Redesigning a nanobody loop against an MmcQ-like protein, one mutant at a time

The target was an MmcQ-like protein from Bacillota, and the binder was a nanobody, a single antibody domain. Every structure and every effect on binding described here is a reasonable guess computed by a model, not something measured. Residues are numbered sequentially along each chain as shown, not by an antibody scheme.

Target sequence: MLELRQYCLDKKGAAEDFPFGEDIHVMKVGGKMFALLATGENGLQISLKCEPDLAETLRFQYQAIKPGYHLNKRHWNTVEVDGTVPEQELLSQIDLSYHLVFKGLPKAKQQLIHS

Starting binder sequence: QVQLQESGGGLVQAGGSLRLSCAASGHTSSTYIMGWFRQAPGKEREFVGAINLRDGSTSYADSVKDRFTISRDNAKNTVYLEMNNLKPEDTAVYYCAATEEEGLLGLLPYFDAYWGQGTQVTVSS

Structure prediction before any mutation:
């Protein structure tokens, strides 16, 4: 079983916050969220940032990928971690979300994190 | 592109009230959440509260819950922070923030945001 929390935290500069209590994990880089992990009715869910066109394509490809729950539906997907999305695809989506958020940070902060 | 201007700060005695305003200009139609943060001397900036501009729902930090109220005037592109029963620990520079990100109000600290210049609130004992 993939340990998604640890995969997120292993990213350079990643940190964890609990703005809604211990059951919801906000993964951040440079203070900005790149993943939200929560347990839903059907198990673990992870919400990830994505380019709008790719986000729609992924939702079409995978029934377990939904518009971002309580998030901007254009830029966020929520993935139900039910085994139907291949592990490599899920890790790739985490990598993409981290990259998108990191790229949006001020350049000085980017250099500090990746120094 | 959104510019934010806070006003209404000042000196007030403990137990008093104050109302801050945050006027937004520019491309305000794409803004979904506005909120308030504060930074006391020597401390990190902390979340105070936020309002969803589409449905008017609000969320507040526990330290100010039941004392502070956020409201809006969409016609003026303005959000207000009504602060009641003020305490010396409420002394801080208060900043307005606005985001184009849609989401839970408690996530505002983690979104890209436009920021105002801040307005000083000083609560004397």
């Amino acid at each position: 079983m993939l340990e998604l929390r640890q995969y997120c935290l292993d990213k350079k500069g990643a940190a964890e916050d609990f703005p809604f209590g211990e059951d919801i994990h906000v993964m951040k880089v440079g203070g900005k969220m790149f993943a939200l992990l929560a347990t839903g009715e059907n198990g673990l869910q992870i919400s990830l940032k994505c380019e709008p066109d790719l986000a729609e394509t992924l939702r079409f490809q995978y029934q377990a990928i939904k518009p971002g729950y309580h998030l901007n539906k254009r830029h966020w997907n929520t993935v139900e971690v039910d085994g139907t999305v291949p592990e490599q695809e899920l890790l790739s989506q985490i990598d993409l979300s981290y990259h998108l958020v990191f790229k949006g940070l001020p350049k000085a902060k980017q250099q500090l994190i990746h120094s | 592109q959104v510019q934010l201007q806070e006003s209404g700060g000042g000196l007030v005695q403990a137990g008093g009230s104050l109302r801050l305003s945050c006027a937004a200009s520019g491309h305000t139609s794409s803004t979904y959440i506005m909120g308030w943060f504060r930074q006391a001397p020597g401390k990190e900036r902390e979340f105070v509260g936020a309002i969803n501009l589409r449905d008017g729902s609000t969320s507040y930090a526990d330290s100010v819950k039941d004392r502070f109220t956020i409201s809006r005037d969409n016609a003026k592109n303005t959000v207000y922070l009504e602060m009641n029963n003020l305490k010396p620990e409420d002394t801080a520079v208060y900043y307005c923030a606005a985001t184009e990100e849609e989401g839970l109000l408690g996530l505002l600290p983690y979104f890209d945001a436009y920021w105002g210049q801040g307005t000083q609130v000083t609560v004397s004992s």

In the starting model, the binder reached the target through its long third loop, CDR3. At one end of the contact, Glu101 formed a salt bridge with the target's Lys49 and a hydrogen bond to its Trp76, while Glu102 paired backbone to backbone with Asn72. In the middle, Leu104 lay against Phe20 and His70, also pairing with the His70 backbone, and Leu107 sat among Phe20, Met33 and Leu36. At the other end, Tyr110 hydrogen-bonded to Asp17, rested on Pro19, Val26, Lys28 and Met33, and paired with the Met33 backbone. Phe111 covered Leu71, and its backbone hydrogen-bonded to Lys32. The surface facing the loop was therefore a greasy patch edged with lysines. This starting design was the first reference, the design against which each mutant was compared.

Introduce arginine in place of Leu107 and glycine in place of Tyr110, and what you got was a large predicted decline in binding. The reference was kept. Leu107 had filled a greasy spot by the target's Phe20, Met33 and Leu36, and Tyr110 had held Asp17 and its neighbors. The mutant could not be placed reliably, so its new contacts are unknown. Probably a charged side chain suited the greasy spot poorly, while glycine had no side chain to replace the tyrosine's.

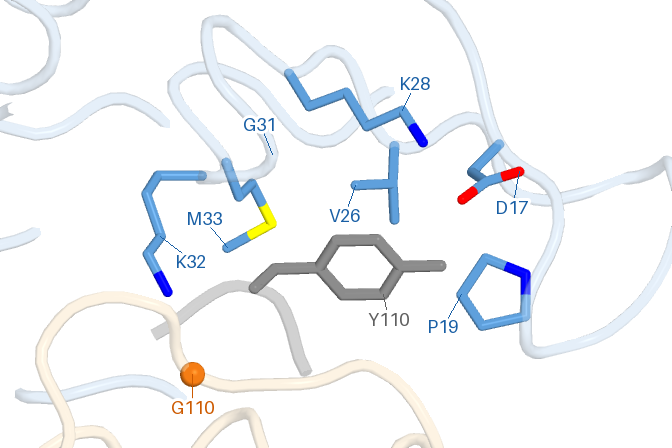
Glycine in place of Tyr110, with the old side chain in gray, the new residue in orange and target residues including Asp17, Lys28 and Met33 in blue. These views use one predicted model apiece and draw its polar contacts as dashes; a bond that most other predictions lack is treated as absent in the text.

The target bound by the next mutant, with isoleucine in place of Leu107 and glycine in place of Tyr110, was predicted to associate far less readily than the reference, which stayed in place. Again the model settled on no dependable position. Isoleucine is as greasy as leucine, so the loss of the tyrosine side chain, with its ring and hydroxyl, may have mattered more, though the pair was not separated.

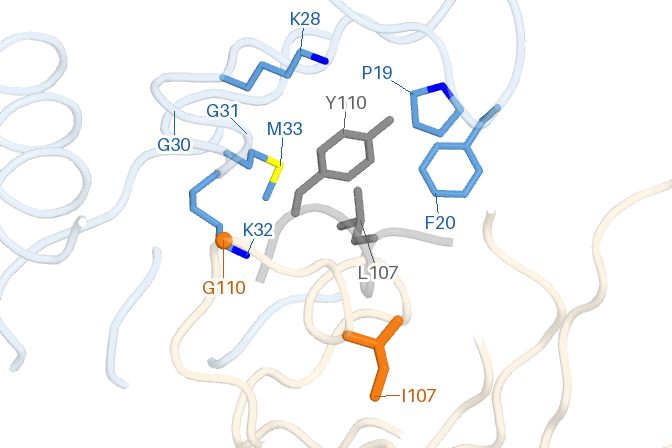
Glycine in place of Tyr110 and isoleucine in place of Leu107, near the target's Phe20, Lys28 and Met33.

Arginine in place of Gly103, asparagine in place of Leu104, arginine in place of Gly106 and isoleucine in place of Leu107 in the binder: together, these were predicted to weaken binding to the target greatly. The reference did not change. Gly103 had only brushed His70 and Leu71, and Gly106 had only grazed Pro19 and Phe20, whereas Leu104 and Leu107 had made fuller greasy contacts. No trustworthy arrangement emerged for the mutant. A likely reason is that two bulky charges and a polar asparagine fitted badly against a largely greasy surface.

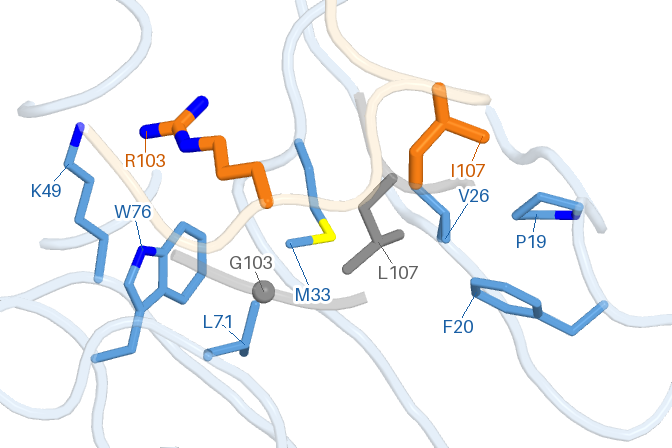
Isoleucine in place of Leu107 and arginine in place of Gly103, near the target's Phe20, Met33 and Leu71.

If we introduced histidine in place of Leu104, valine in place of Gly106, tyrosine in place of Phe111 and tryptophan in place of Asp112, what we saw was much looser predicted binding. The reference was retained. Phe111 had covered the target's Leu71, while Asp112 had merely skimmed Lys32. The mutant's placement was too uncertain to show what replaced these contacts. One plausible cost was the swap of an acid for a bulky, uncharged ring beside a lysine.

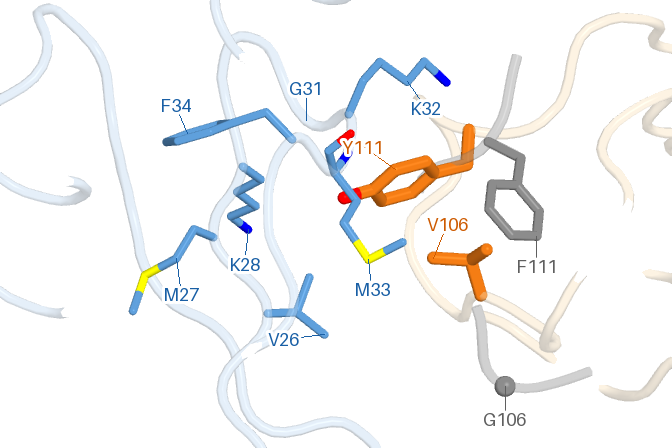
Tyrosine in place of Phe111 and valine in place of Gly106, near the target's Lys32, Met33 and Phe34.

Following alanine in place of Pro109 and aspartate in place of Tyr110, the binder–target complex showed impaired predicted binding, and the reference stood. This time the mutant was placed, but in a different pose. Ala109 now lay against the target's Trp76, where Pro109 had only touched Gly31 and Lys32. Asp110 kept just a backbone hydrogen bond to Lys32, losing the tyrosine's contacts with Asp17, Pro19, Val26, Lys28 and Met33. Aspartate has no ring to cover that area, which probably contributed.

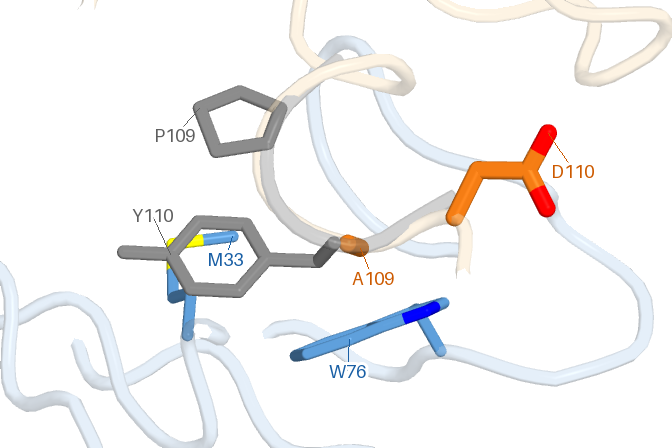
Aspartate in place of Tyr110 and alanine in place of Pro109, near the target's Met33 and Trp76.

Another mutant carried tryptophan in place of Leu104, valine in place of Gly106, aspartate in place of Phe111 and tyrosine in place of Asp112. Predicted call: it greatly reduced binding. The reference was unchanged. Leu104 had rested on the target's Phe20 and His70, and Phe111 on Leu71. With no reliable pose, the fate of these contacts could not be read. Putting a charged aspartate where a greasy ring had met Leu71 was one likely problem among four mutations.

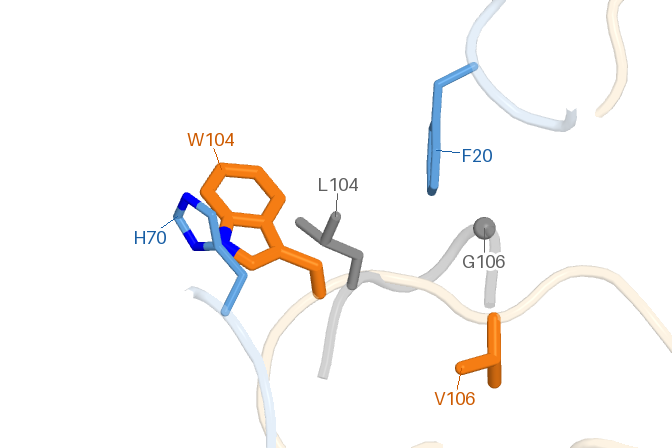
Tryptophan in place of Leu104 and valine in place of Gly106, near the target's Phe20 and His70.

Introduce aspartate in place of Glu101 and valine in place of Tyr110, and what you got was a large predicted decline in binding, so the reference remained. Glu101 had bridged to the target's Lys49 and bonded to Trp76. Aspartate keeps the charge but is shorter, and valine is greasy but lacks tyrosine's hydroxyl and ring. Either loss could have contributed; the uncertain model could not tell them apart.

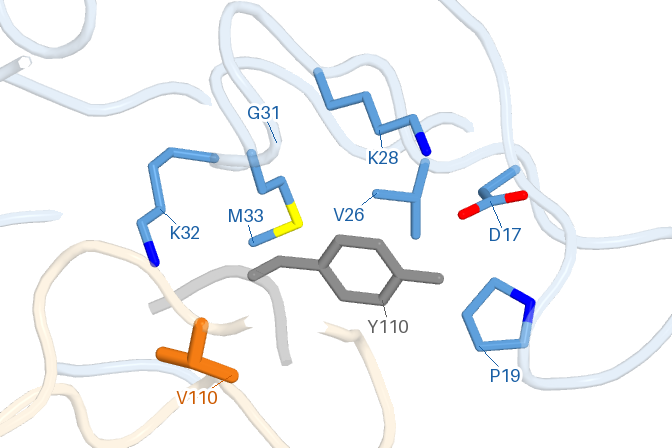
Valine in place of Tyr110, near the target's Asp17, Val26, Lys28 and Met33.

The target bound by the mutant with histidine in place of Glu102 and tryptophan in place of Leu104 was predicted to associate far less readily than the reference, which was kept. Glu102 had paired with the backbone of Asn72 and rested on that residue, while Leu104 had touched Phe20 and His70. The mutant had no dependable pose. Tryptophan's size may have been hard to fit here, but the contacts do not settle the matter.

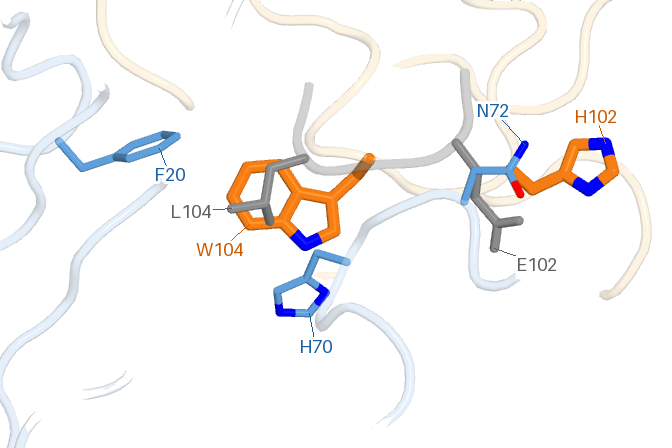
Tryptophan in place of Leu104 and histidine in place of Glu102, near the target's Phe20, His70 and Asn72.

Tyrosine in place of Leu104 and leucine in place of Gly106 in the binder: this pair was predicted to strengthen binding to the target, and the mutant became the new reference. Tyr104 kept its predecessor's contacts with Phe20 and His70, including the backbone pairing. Leu106 now rested on Phe20, which Gly106 had only grazed. The added greasy side chain offers a reasonable explanation, although the two mutations were not tested apart.

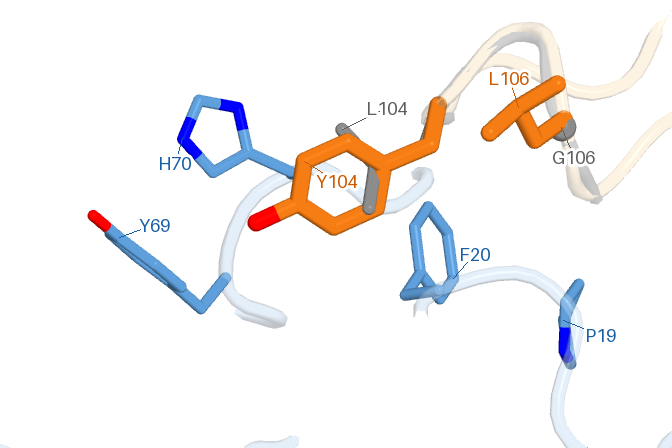
Tyrosine in place of Leu104 and leucine in place of Gly106, near the target's Pro19, Phe20 and His70.

If we introduced proline in place of Glu100, tyrosine in place of Glu102, threonine in place of Tyr104 and lysine in place of Tyr110, what we saw was much looser predicted binding. The previous reference was kept. Tyr104 had lain on the target's Phe20 and His70, and Tyr110 had joined Asp17 to the greasy residues nearby. The mutant was not placed with confidence. Lysine at 110 would have added positive charge near the target's Lys28, a plausible source of repulsion.

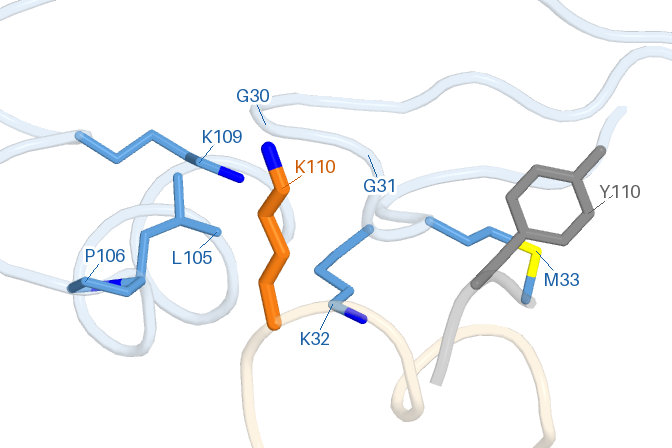
Lysine in place of Tyr110, near the target's Lys32, Met33 and Lys109.

Following aspartate in place of Glu102 and glutamate in place of Asp112, the binder–target complex showed improved predicted binding, and this mutant became the reference. Asp102 preserved both the backbone pairing with Asn72 and the contact with that residue. Glu112 still only skimmed Lys32, but also touched the target's Gly104 and Leu105. Elsewhere, Tyr104 gained contact with Leu36. Glutamate's longer acidic side chain may have suited this lysine-edged area, though the contact changes were too modest to explain the gain fully.

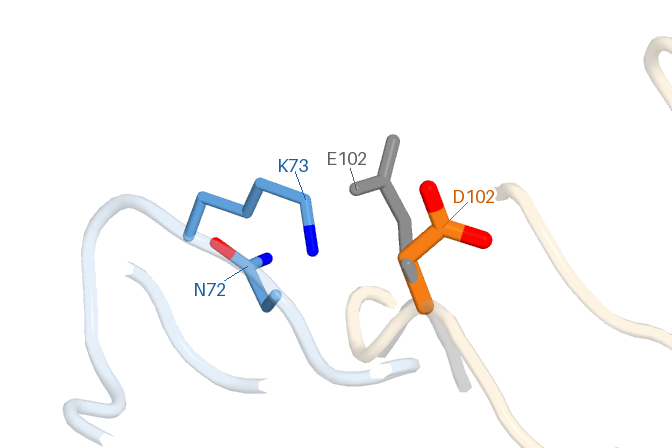
Aspartate in place of Glu102, near the target's Asn72 and Lys73.

The following mutant carried serine in place of Asp102, tyrosine in place of Gly103, leucine in place of Tyr104 and leucine in place of Tyr110. Predicted call: it greatly reduced binding, leaving the reference as it was. Tyr104 had touched the target's Phe20, Leu36 and His70, while Tyr110 had bonded to Asp17. No firm pose was found. Leucine at 110 could still make greasy contacts but could not supply the hydroxyl, a likely part of the loss.

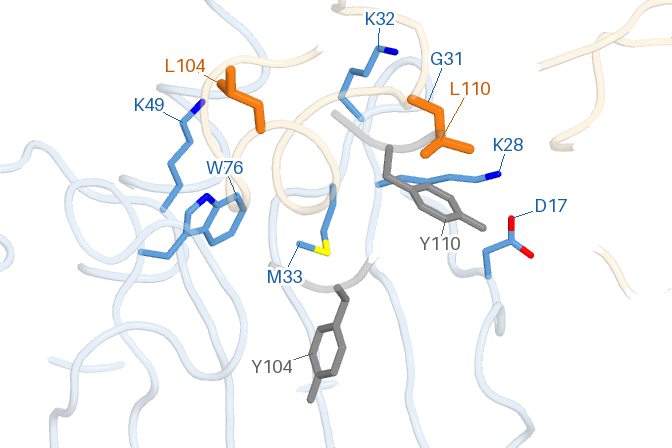
Leucine in place of Tyr110 and leucine in place of Tyr104, near the target's Asp17, Met33 and Trp76.

Introduce serine in place of Glu101, alanine in place of Gly103, phenylalanine in place of Leu106 and leucine in place of Tyr110, and what you got was a large predicted decline in binding. The reference held. Glu101 had bridged to Lys49, Leu106 had rested on Phe20, and Tyr110 had bonded to Asp17. The model found no clear position for the mutant. Serine has no charge with which to keep the bridge to Lys49, which probably hurt, but the other mutations may have contributed.

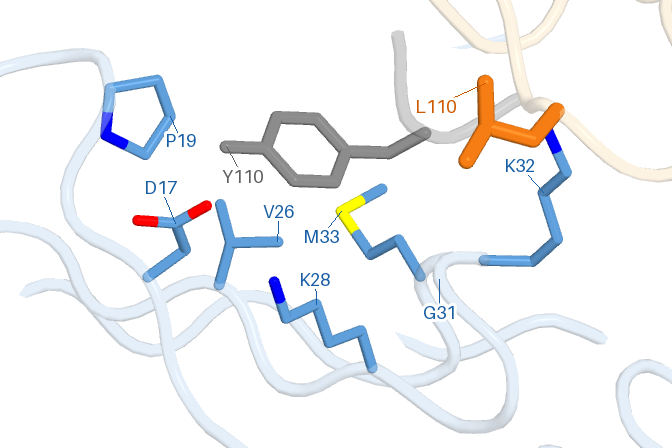
Leucine in place of Tyr110, near the target's Asp17, Pro19, Lys28 and Met33.

The target bound by the mutant with proline in place of Tyr32, glycine in place of Asp102, methionine in place of Gly103 and serine in place of Ala113 was predicted to associate more readily than the reference, and the mutant replaced it. Residue 32, in the first loop, and residue 113 had no steady target contact before or after. Gly102 merely grazed His70, Leu71 and Asn72, but Glu101 took over the backbone pairing with Asn72. Met103 likewise took over the pairing with His70 from Tyr104, whose side chain now hydrogen-bonded to the backbone of Tyr69 and lay on Leu71, while its contact with Leu36 was lost. Glycine's flexibility may have eased this shift, but no single mutation can be credited.

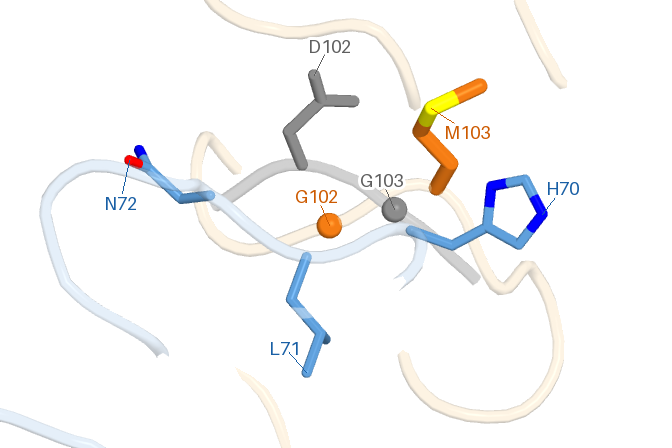
Glycine in place of Asp102 and methionine in place of Gly103, near the target's His70, Leu71 and Asn72.

Leucine in place of Glu101 and methionine in place of Tyr104 in the binder: this pair was predicted to weaken binding to the target greatly, so the reference was kept. Glu101 had bridged to Lys49, bonded to Trp76 and paired with Asn72; Tyr104 had bonded to the Tyr69 backbone and lain on Phe20, His70 and Leu71. The mutant's pose was unreliable. Both replacements were greasy and could not restore the lost charge or hydroxyl, a probable reason for the decline.

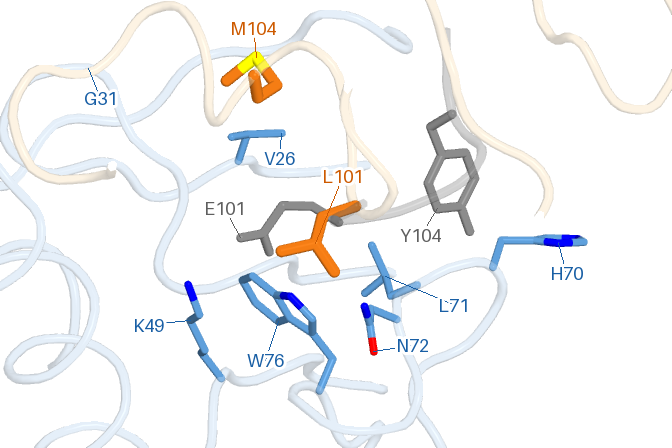
Methionine in place of Tyr104 and leucine in place of Glu101, near the target's Lys49, His70 and Trp76.

If we introduced aspartate in place of Gly102, threonine in place of Tyr104, leucine in place of Phe111 and aspartate in place of Glu112, what we saw was much looser predicted binding, and the reference was not replaced. Thr104 kept only Phe20, losing Tyr69, His70 and Leu71. Leu111 just skimmed Lys32, Met33 and Trp76, without the former backbone bond to Lys32 or the cover over Leu71. Asp112 retained the salt bridge with Lys49 that Glu112 had made in the reference, but Glu101 lost its own. Smaller side chains at 104 and 111 probably left the greasy surface less covered.

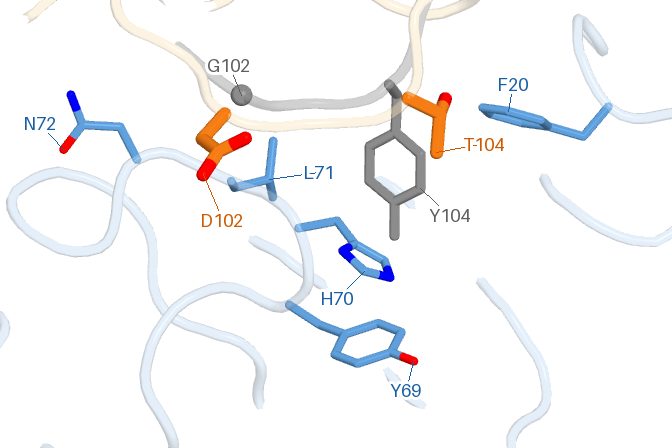
Threonine in place of Tyr104 and aspartate in place of Gly102, near the target's Phe20, Tyr69 and Leu71.

The last reference, the mutant that brought in Gly102 and Met103, was the overall best, and was predicted to bind far better than the starting design.

Final binder sequence: QVQLQESGGGLVQAGGSLRLSCAASGHTSSTPIMGWFRQAPGKEREFVGAINLRDGSTSYADSVKDRFTISRDNAKNTVYLEMNNLKPEDTAVYYCAATEEGMYLLLLPYFESYWGQGTQVTVSS

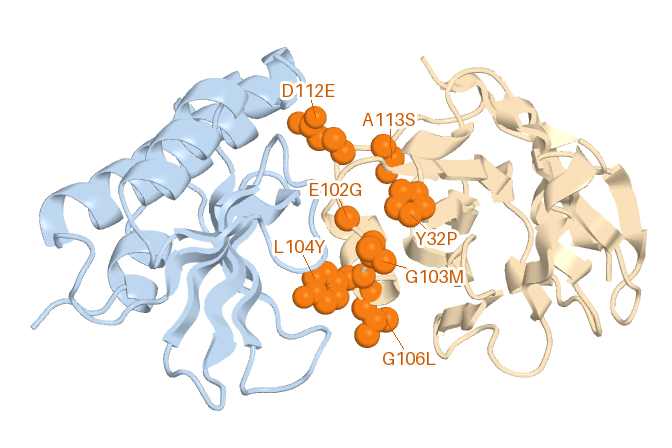
The whole final complex, with the target in pale blue, the binder in pale orange and the side chains that differ from the start as orange spheres.

What this target wanted, according to the predictions, was a loop that covered its greasy patch and placed acids beside its lysines. Position 110 favored tyrosine, which joined a ring to a hydrogen bond with Asp17; glycine, aspartate, valine, lysine and leucine all appeared in weaker mutants, though always with other mutations. Position 101 favored glutamate for Lys49 and Trp76, and even the shorter aspartate came in a much weaker pair.

Position 104 favored tyrosine, introduced together with Leu106. An aromatic ring alone was no guarantee, since both mutants with tryptophan there fared badly. Leucine suited 106 and 107, against Phe20, while phenylalanine at 111 covered Leu71. An acid suited 112, with glutamate in the best design. Glycine at 102 and methionine at 103 worked as part of one group, so their separate value remains open.

The predictions favor keeping Glu101, Leu107, Tyr110 and Phe111 while adjusting their neighbors. They advise against placing positive charge at 107 or 110, trading the tyrosine at 104 for a small polar residue, or removing the acid at 101. Because most mutations were tried in groups, these remain preferences to test one at a time, not rules.